# Mutations in a minibinder against a carboxymuconolactone decarboxylase-like protein

The target is a carboxymuconolactone decarboxylase-like domain-containing protein from Burkholderiales.

Target sequence: MKSDRYHAGISRLREIYGVVGENVIANLEEIAPDFAKYVAESFGDVYLREGLDLRARELSVVTALATLGSATPQLKVHLHGALSVGCTREEIVEIFMQLAFYAGVPVALNVLFAAKEVFRECDAVSQKATLDR

Starting binder, the first baseline: GKTLKEKLIDAGVEAVKDGELSIEDAALAVIMIYQNDSGNSEPSAIDELIDDLFDAFEELANQ

Computed backbone of the complex, before any changes:
């Protein structure tokens, strides 16, 4: 039986990342069910706190993942998440440029190009779908 | 005309067919744009999107 904390965490993941976030937990359950529970519950424990809004949380997460340099698939998910909660492309570019001063230019370039790819992916789908974005 | 779901699936397939996006990148973009633009869609509606999207990618692969 799943805990109230687990359900709150899943609900918050869905709120930010939709089914993509839920699928991460579902896939993790197949190989490491206790860790999937830990991740879902811990996510809710932190992300339901009112000390930061979702925009600030997602900007912080993409900065943290960018600094680690090895989480490219997760970085793309969180870049999409940041856009979904109202962060602008300009804000994402600004924080990644700022990152150069603290993590080095090569790290900043890698994540600026990852952001460019995400923006291009969104534009390609939106333009082909004839959406006003 | 086409629904939002139909437009996004067609766009994702065309992006893959044109070599512009990988299947993985197209799927992520389609799913995230759909969720954002449709708002808080029912989980069943999102499951249908994913099923229809994978069916469309399978059909592309068989051409």
């Amino acid at each position: 039986m799943k805990s109230d904390r687990y359900h709150a965490g899943i609900s918050r993941l869905r709120e930010i990342y939709g089914v993509v976030g839920e699928n991460v937990i579902a896939n993790l359950e197949e190989i490491a069910p206790d860790f999937a529970k830990y991740v879902a519950e811990s996510f809710g424990d932190v992300y339901l706190r009112e000390g930061l809004d979702l925009r600030a949380r997602e900007l912080s997460v993409v900065t943290a993942l960018a600094t680690l340099g090895s989480a490219t698939p997760q970085l793309k998910v969180h870049l999409h998440g940041a856009l979904s909660v109202g962060c602008t492309r300009e804000e994402i570019v600004e924080i990644f440029m700022q990152l150069a001063f603290y993590a080095g230019v090569p790290v900043a370039l890698n994540v600026l190009f990852a952001a460019k790819e995400v923006f291009r992916e969104c534009d390609a789908v939106s333009q082909k779908a004839t959406l006003d974005r | 005309g086409k629904t939002l779901k139909e437009k996004l699936i067609d766009a994702g397939v065309e992006a893959v067919k044109d070599g512009e996006l990988s299947i993985e990148d197209a799927a992520l973009a389609v799913i995230m744009i759909y969720q954002n633009d449709s708002g808080n869609s029912e989980p069943s509606a999102i499951d249908e999107l994913i099923d229809d999207l994978f069916d469309a990618f399978e059909e592309l692969a068989n051409q």

All structures and binding changes described here are computed predictions, not laboratory measurements.

1. The first variant has glycine in place of the binder's Glu14 and alanine in place of its Ile50. Glu14, in the first helix, rests against target Lys128, and Ile50, in the third, against target Val19. The predicted effect on binding is neutral, and the baseline stays. Both smaller residues only graze their partners, while binder Met32 and Ile33 find additional contacts that may compensate.

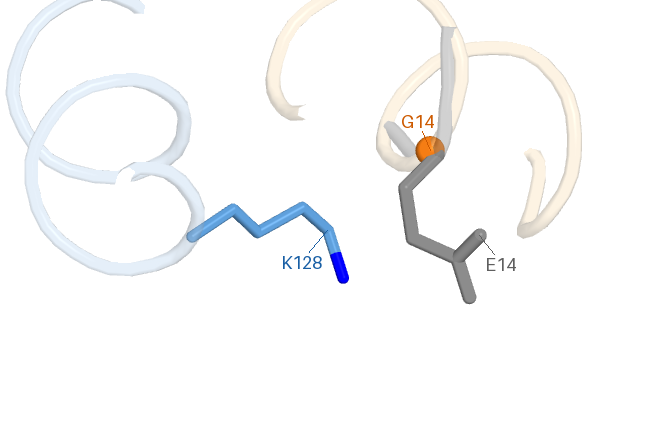
Glycine in place of Glu14 near target Lys128, with the old binder laid onto the new pose; close-ups show old side chains gray, new ones orange and target residues blue. Throughout, dashed lines are the polar contacts of just the one model drawn; the text goes by what most predictions agree on, which may be fewer bonds.

2. Glycine again replaces Glu14, now with glutamate in place of Asp37, a second-helix residue salt-bridged to target Arg133. Predicted affinity is about level with the baseline, which is retained. Gly14 scarcely reaches target Lys128 and Glu37 has no stable partner, suggesting that neither original contact is essential.

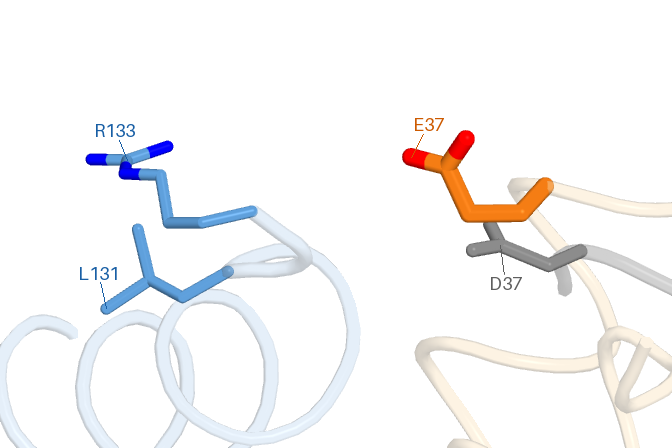
Glutamate in place of Asp37, with target Leu131 and Arg133.

3. Leucine takes the place of Ile33, which sits in the second helix against target Cys122 and Val125. The complex is predicted to form less readily, and the mutation is dropped. No reliable binding arrangement emerges. Both residues are equally large and hydrophobic, so the position of the side-chain branch probably matters.

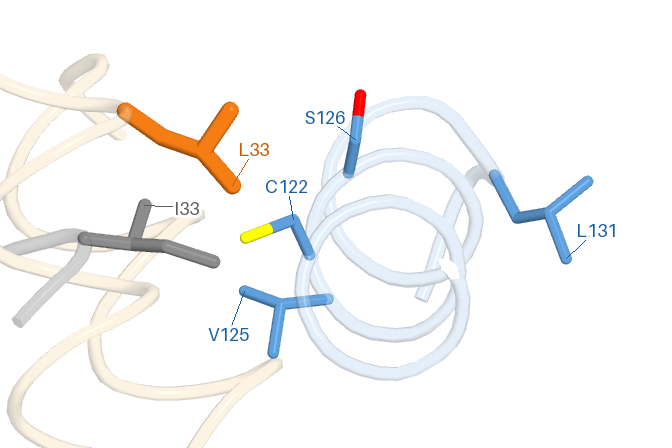
Leucine in place of Ile33, with target Cys122, Val125, Ser126 and Leu131.

4. This variant has phenylalanine in place of Leu4, which touches target Leu131, and tyrosine in place of Leu28, which lies against target Val20, Lys76 and His80. The computed verdict is unfavorable, and neither is kept. The binder's placement becomes uncertain. Either aromatic ring may be too bulky for its site.

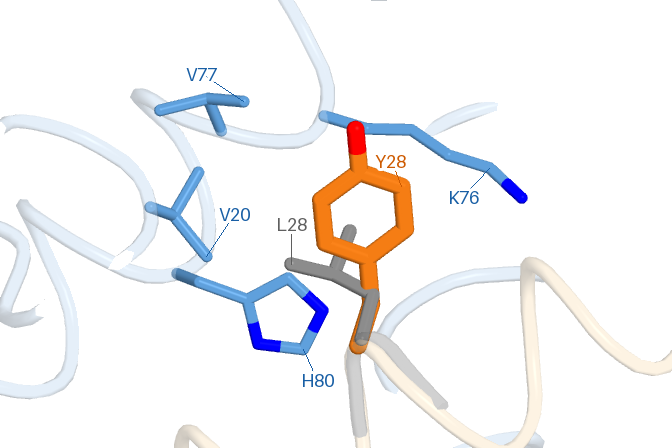
Tyrosine in place of Leu28, with target Val20, Lys76, Val77 and His80.

5. Proline replaces Asp18 and threonine replaces Asp25, which form salt bridges with target Lys128 and Lys76, respectively. Asp25 also lies against the like-charged target Glu121. The variant is expected to lose affinity and is discarded. It has no well-defined pose; the removed charges or distortion of the first helix by proline could be responsible.

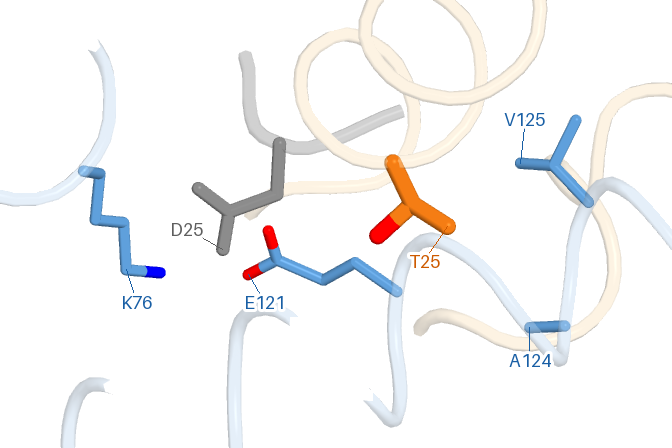
Threonine in place of Asp25, with the variant laid onto the earlier pose beside target Lys76, Glu121, Ala124 and Val125.

6. Isoleucine takes the place of Leu4, next to target Leu131, and glycine that of Ala29, which meets target Glu121 and Val125. Modelled complex formation is poorer, so the baseline stands. The binder cannot be placed reliably. Glycine removes a methyl group and tends to loosen helices, although Ile4 may also contribute.

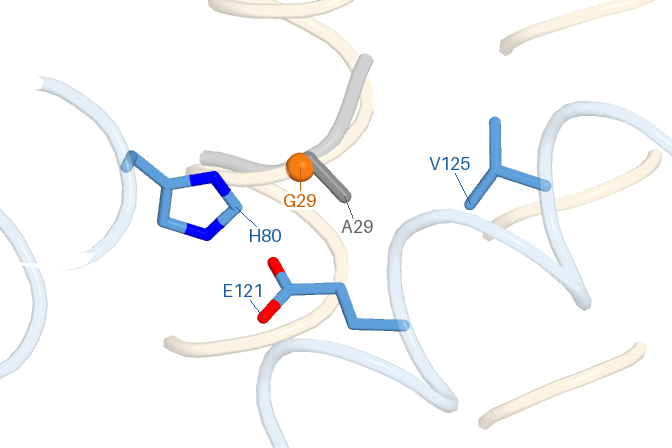
Glycine in place of Ala29, with target His80, Glu121 and Val125.

7. Methionine replaces Lys7, which touches target Ala129, and aspartate replaces Glu20. This loop glutamate has a backbone hydrogen bond with target Arg120 and a salt bridge with target Lys128. The binding prediction is unfavorable, and both are dropped. The docking is unresolved. Aspartate may be too short for the bridge, but its effect is not isolated.

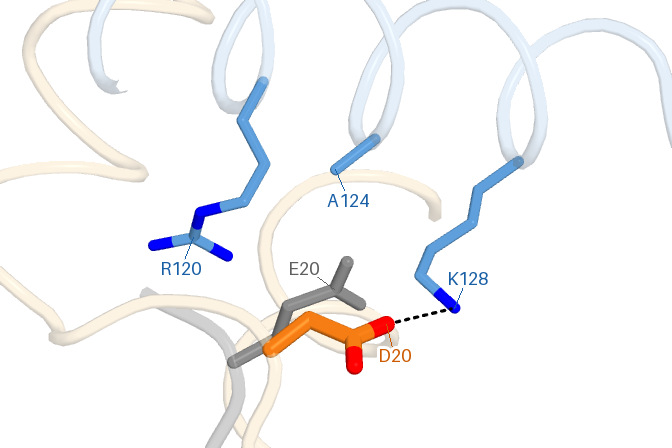
Aspartate in place of Glu20, with target Arg120, Ala124 and Lys128.

8. The variant carries glutamate in place of Lys7, beside target Ala129, and phenylalanine in place of Leu8, which skims target Val125, Ala129 and Leu131. Predicted affinity falls, and the baseline is unchanged. No dependable geometry results. Charge reversal or added bulk could disturb the first helix.

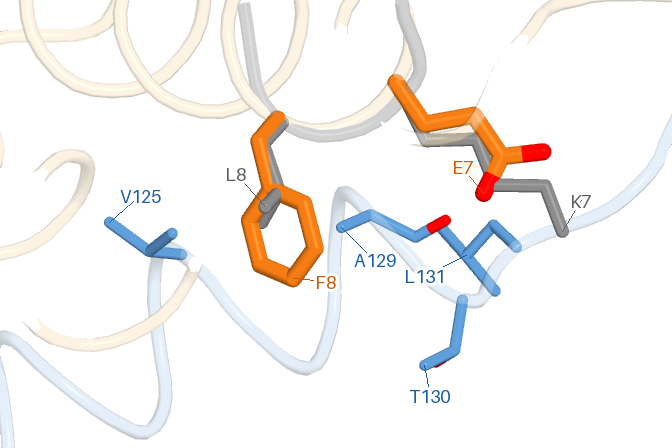
Phenylalanine in place of Leu8 and glutamate in place of Lys7, with target Val125, Ala129, Thr130 and Leu131.

9. Tyrosine alone replaces Asp37, the salt-bridge partner of target Arg133. The complex is predicted to form about as readily, and the mutation is not adopted. Tyr37 leans against target Leu131 and hydrogen-bonds to the backbone of target Asp132, apparently an even exchange for the ion pair.

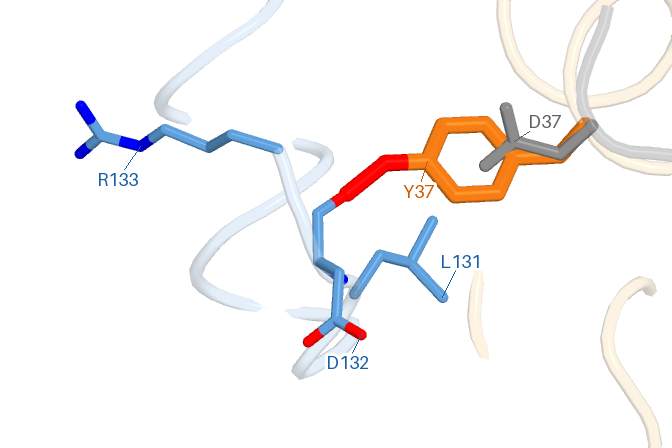
Tyrosine in place of Asp37, with target Leu131, Asp132 and Arg133.

10. Asparagine takes the place of Met32, which contacts target Tyr17, Val20 and His80, and glutamate that of Asp37, paired with target Arg133. The computed verdict is strongly favorable, and this variant becomes the baseline. The binder shifts: Asn32 hydrogen-bonds to target His80 and rests against Leu83 and Ser84, while Glu37 meets target Leu131. Binder Leu28 trades target Lys76 for Tyr17. A compact amide plausibly suits the polar histidine, and variant 2 showed no benefit from Glu37 alongside Gly14, but Asn32 is never tested alone.

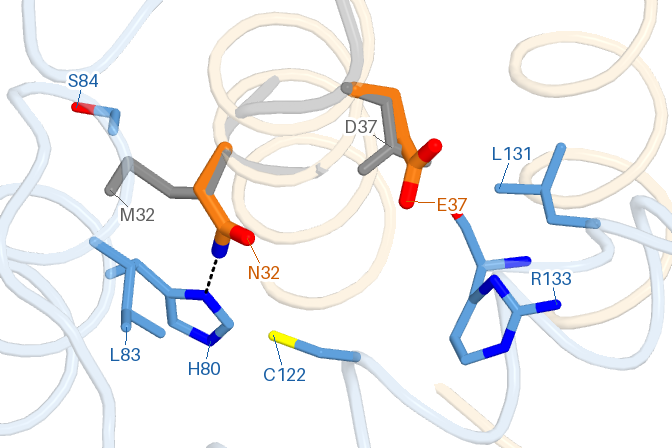
Asparagine in place of Met32 and glutamate in place of Asp37, with the old binder laid onto the new pose near target His80, Leu83, Ser84 and Leu131.

11. Tyrosine replaces Glu14, which lies against target Lys128, and threonine replaces Ile31, which now only brushes target Ile16, Tyr17 and Gly18. A loss of affinity is predicted, and neither is kept. Tyr14 hardly reaches the lysine and Thr31 has no persistent contact, although binder Glu37 gains a bridge to target Arg133. These small changes do not clearly explain the loss.

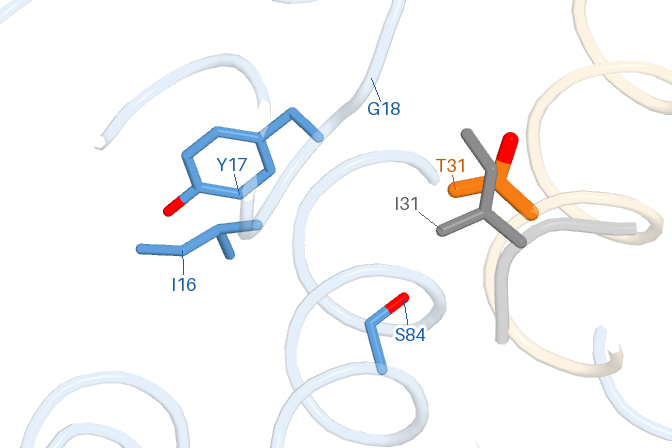
Threonine in place of Ile31, with target Ile16, Tyr17, Gly18 and Ser84.

12. Glutamine takes the place of Asn36, in slight contact with target Leu83 and Gly86, and arginine that of Pro43, a third-helix residue without a regular partner. The complex is predicted to form more readily, and both mutations enter the baseline. Gln36 only grazes target Leu83, whereas Arg43 hydrogen-bonds to target Ser11 and forms a salt bridge with Glu15. Binder Asp47 adds a backbone hydrogen bond with target Arg14. Firmer anchoring of the third helix is a likely reason, though the mutations are not separated.

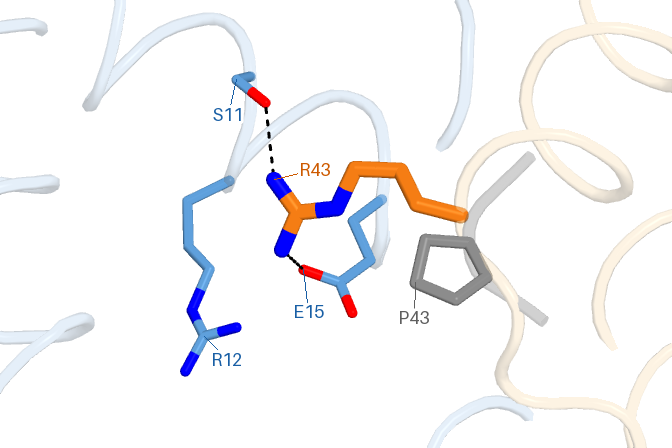
Arginine in place of Pro43, with target Ser11, Arg12 and Glu15.

13. On this baseline, leucine replaces Ile33, still against target Cys122 and Val125. The binding prediction is strongly unfavorable, and isoleucine stays. Leu33 keeps both partners and adds target Ser126, so lost contacts do not explain the result. As in variant 3, side-chain shape seems to matter.

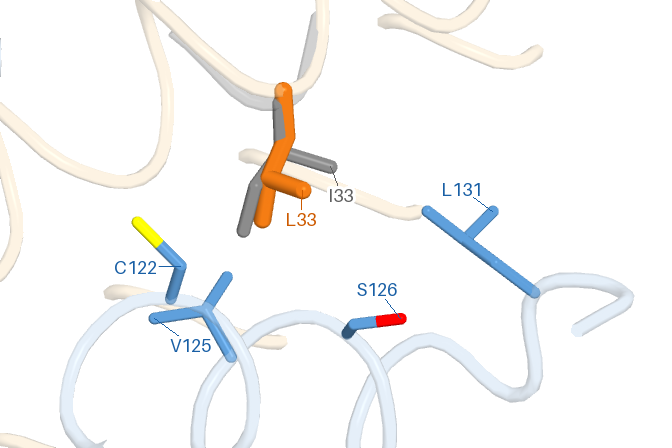
Leucine in place of Ile33, with target Cys122, Val125, Ser126 and Leu131.

14. Serine replaces Ala11, nestled among target Val125, Lys128 and Ala129, and aspartate replaces Glu37, which touches target Leu131. Expected affinity drops sharply, and the variant is discarded. Ser11 keeps its neighbors and hydrogen-bonds to the backbone of target Lys128 and Ala129, while Asp37 loses contact. A hydroxyl may be costly in this snug, largely nonpolar site, or the shorter acid may be responsible.

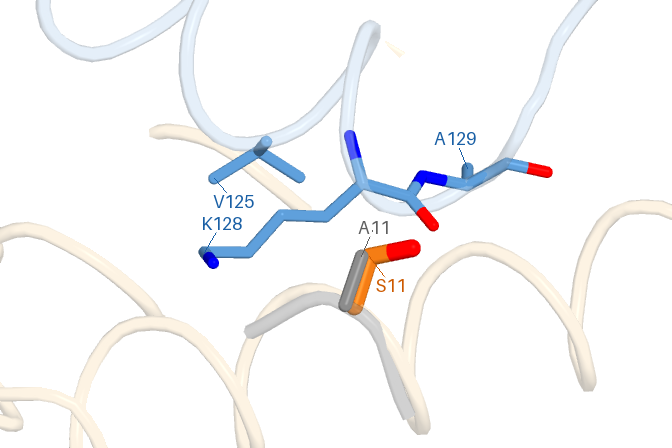
Serine in place of Ala11, with target Val125, Lys128 and Ala129.

15. Valine takes the place of Leu28, which contacts target Tyr17, Val20, Val77 and His80, and asparagine that of Arg43, which engages target Ser11 and Glu15. The complex is predicted to form far less readily, and both are dropped. No credible pose remains. Valine shortens a hydrophobic anchor and asparagine cannot form the salt bridge, so either could contribute.

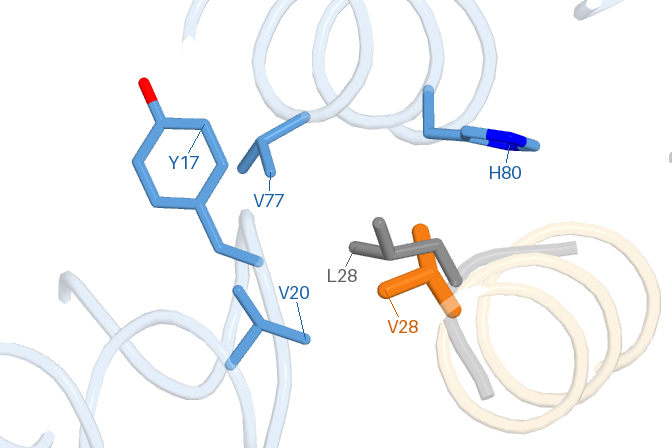
Valine in place of Leu28 in the double mutant, with target Tyr17, Val20, Val77 and His80.

16. Valine alone replaces Leu28, amid the same target residues. The computed verdict is strongly unfavorable, and leucine is retained. The placement is again uncertain, so this mutation suffices without Asn43. Valine probably cannot reach far enough into the site.

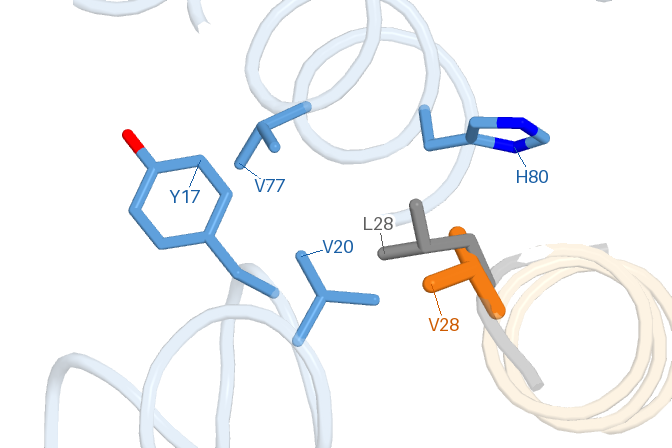
Valine alone in place of Leu28, with target Tyr17, Val20, Val77 and His80.

17. Alanine replaces Leu28 at that site, and leucine replaces Ile33 beside target Cys122 and Val125. A large affinity loss is predicted, and the baseline stands. Ala28 retains only target His80, Leu33 again adds target Ser126, and binder Arg43 loses its salt bridge. Underfilling at position 28 is plausible, but Leu33 is already strongly unfavorable alone.

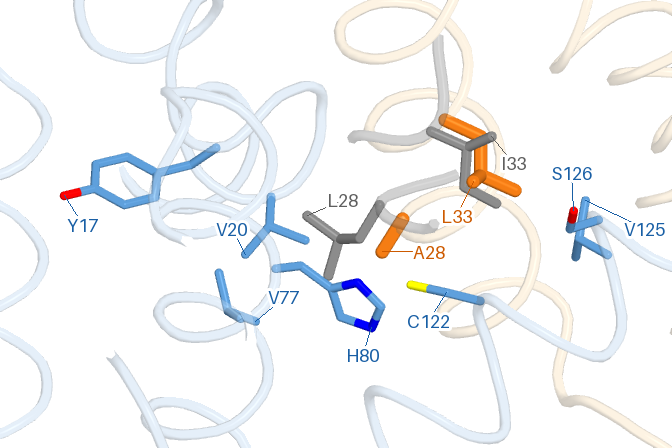
Leucine in place of Ile33 and alanine in place of Leu28, with target Tyr17, Val20, Val77, His80, Cys122, Val125 and Ser126.

18. Glutamate takes the place of Asp25, which bridges to target Lys76 and lies against target Glu121. The complex is predicted to form more readily, and the variant becomes the baseline. Glu25 loses the bridge and remains beside the like-charged glutamate, while binder Glu20 gains contact with target Ala124. These contacts do not readily explain the gain; glutamate's greater helix propensity may help.

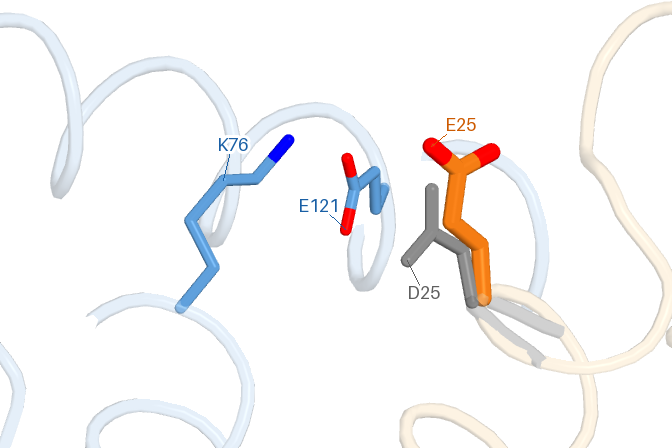
Glutamate in place of Asp25, with target Lys76 and Glu121.

19. Arginine replaces both Glu25, next to target Glu121, and Asp47, which has a salt bridge and a backbone hydrogen bond with target Arg14. The binding prediction is strongly unfavorable, and neither is kept. Arg25 pairs with target Glu121 but approaches Lys76. Arg47 abandons target Arg14 for Ser11 and Glu15, and binder Arg43 ends up near target Arg12. Repulsion and loss of the Arg14 pairing may outweigh the new bridges.

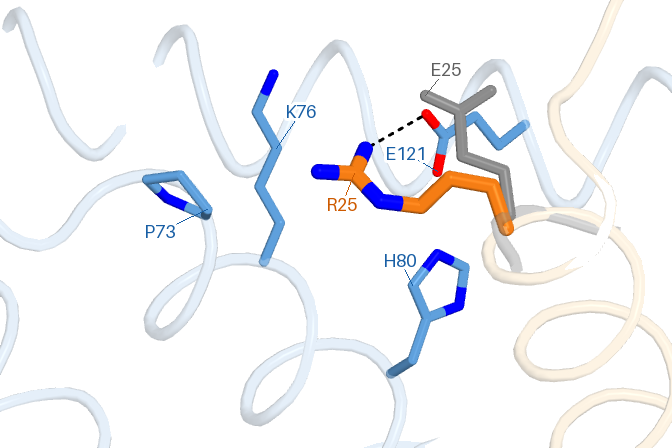
Arginine in place of Glu25, with target Pro73, Lys76, His80 and Glu121.

The best design is variant 18, which carries Glu25, Asn32, Gln36, Glu37 and Arg43. It has a confidently modelled interface and is predicted to bind far better than the starting binder.

Final sequence: GKTLKEKLIDAGVEAVKDGELSIEEAALAVINIYQQESGNSERSAIDELIDDLFDAFEELANQ

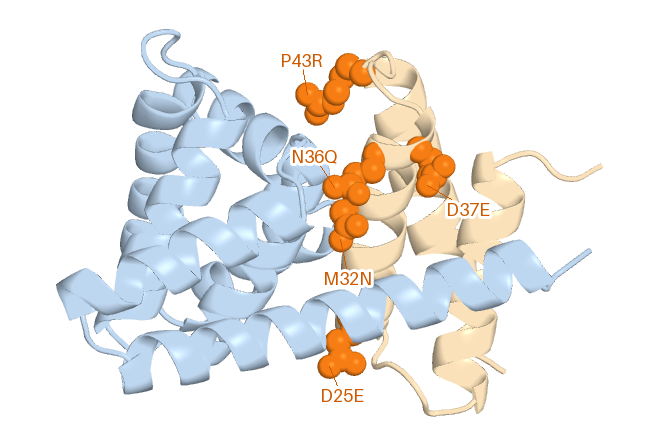
The final complex, with the target pale blue, the binder pale orange and side chains that differ from the start as orange spheres.

The predictions favor a binder whose second helix presents precisely shaped hydrophobic residues: Leu28 against target Tyr17, Val20, Val77 and His80, and Ala29 and Ile33 against target Cys122 and Val125. Beside them, the favored design places amides, with Asn32 hydrogen-bonding to target His80 and Gln36 to the backbone of target Leu83 and Cys87. Glutamate is preferred to aspartate at binder position 25.

On one flank, small Ala11 fits against target Val125 and Ala129, while acidic Asp18 and Glu20 pair with target Lys128. On the other, Arg43 complements target Glu15, and Asp47 and Asp51 complement target Arg14. Support for these flanking residues comes from modelled contacts and paired mutations.

The clearest changes to avoid are valine at binder position 28 and leucine at 33. Aromatic bulk at 28, glycine at 29, serine at 11, proline at 18 and arginine at 25 or 47 are also suspect, though each is tested only in combination. An added hydrogen bond or salt bridge does not by itself ensure better predicted binding.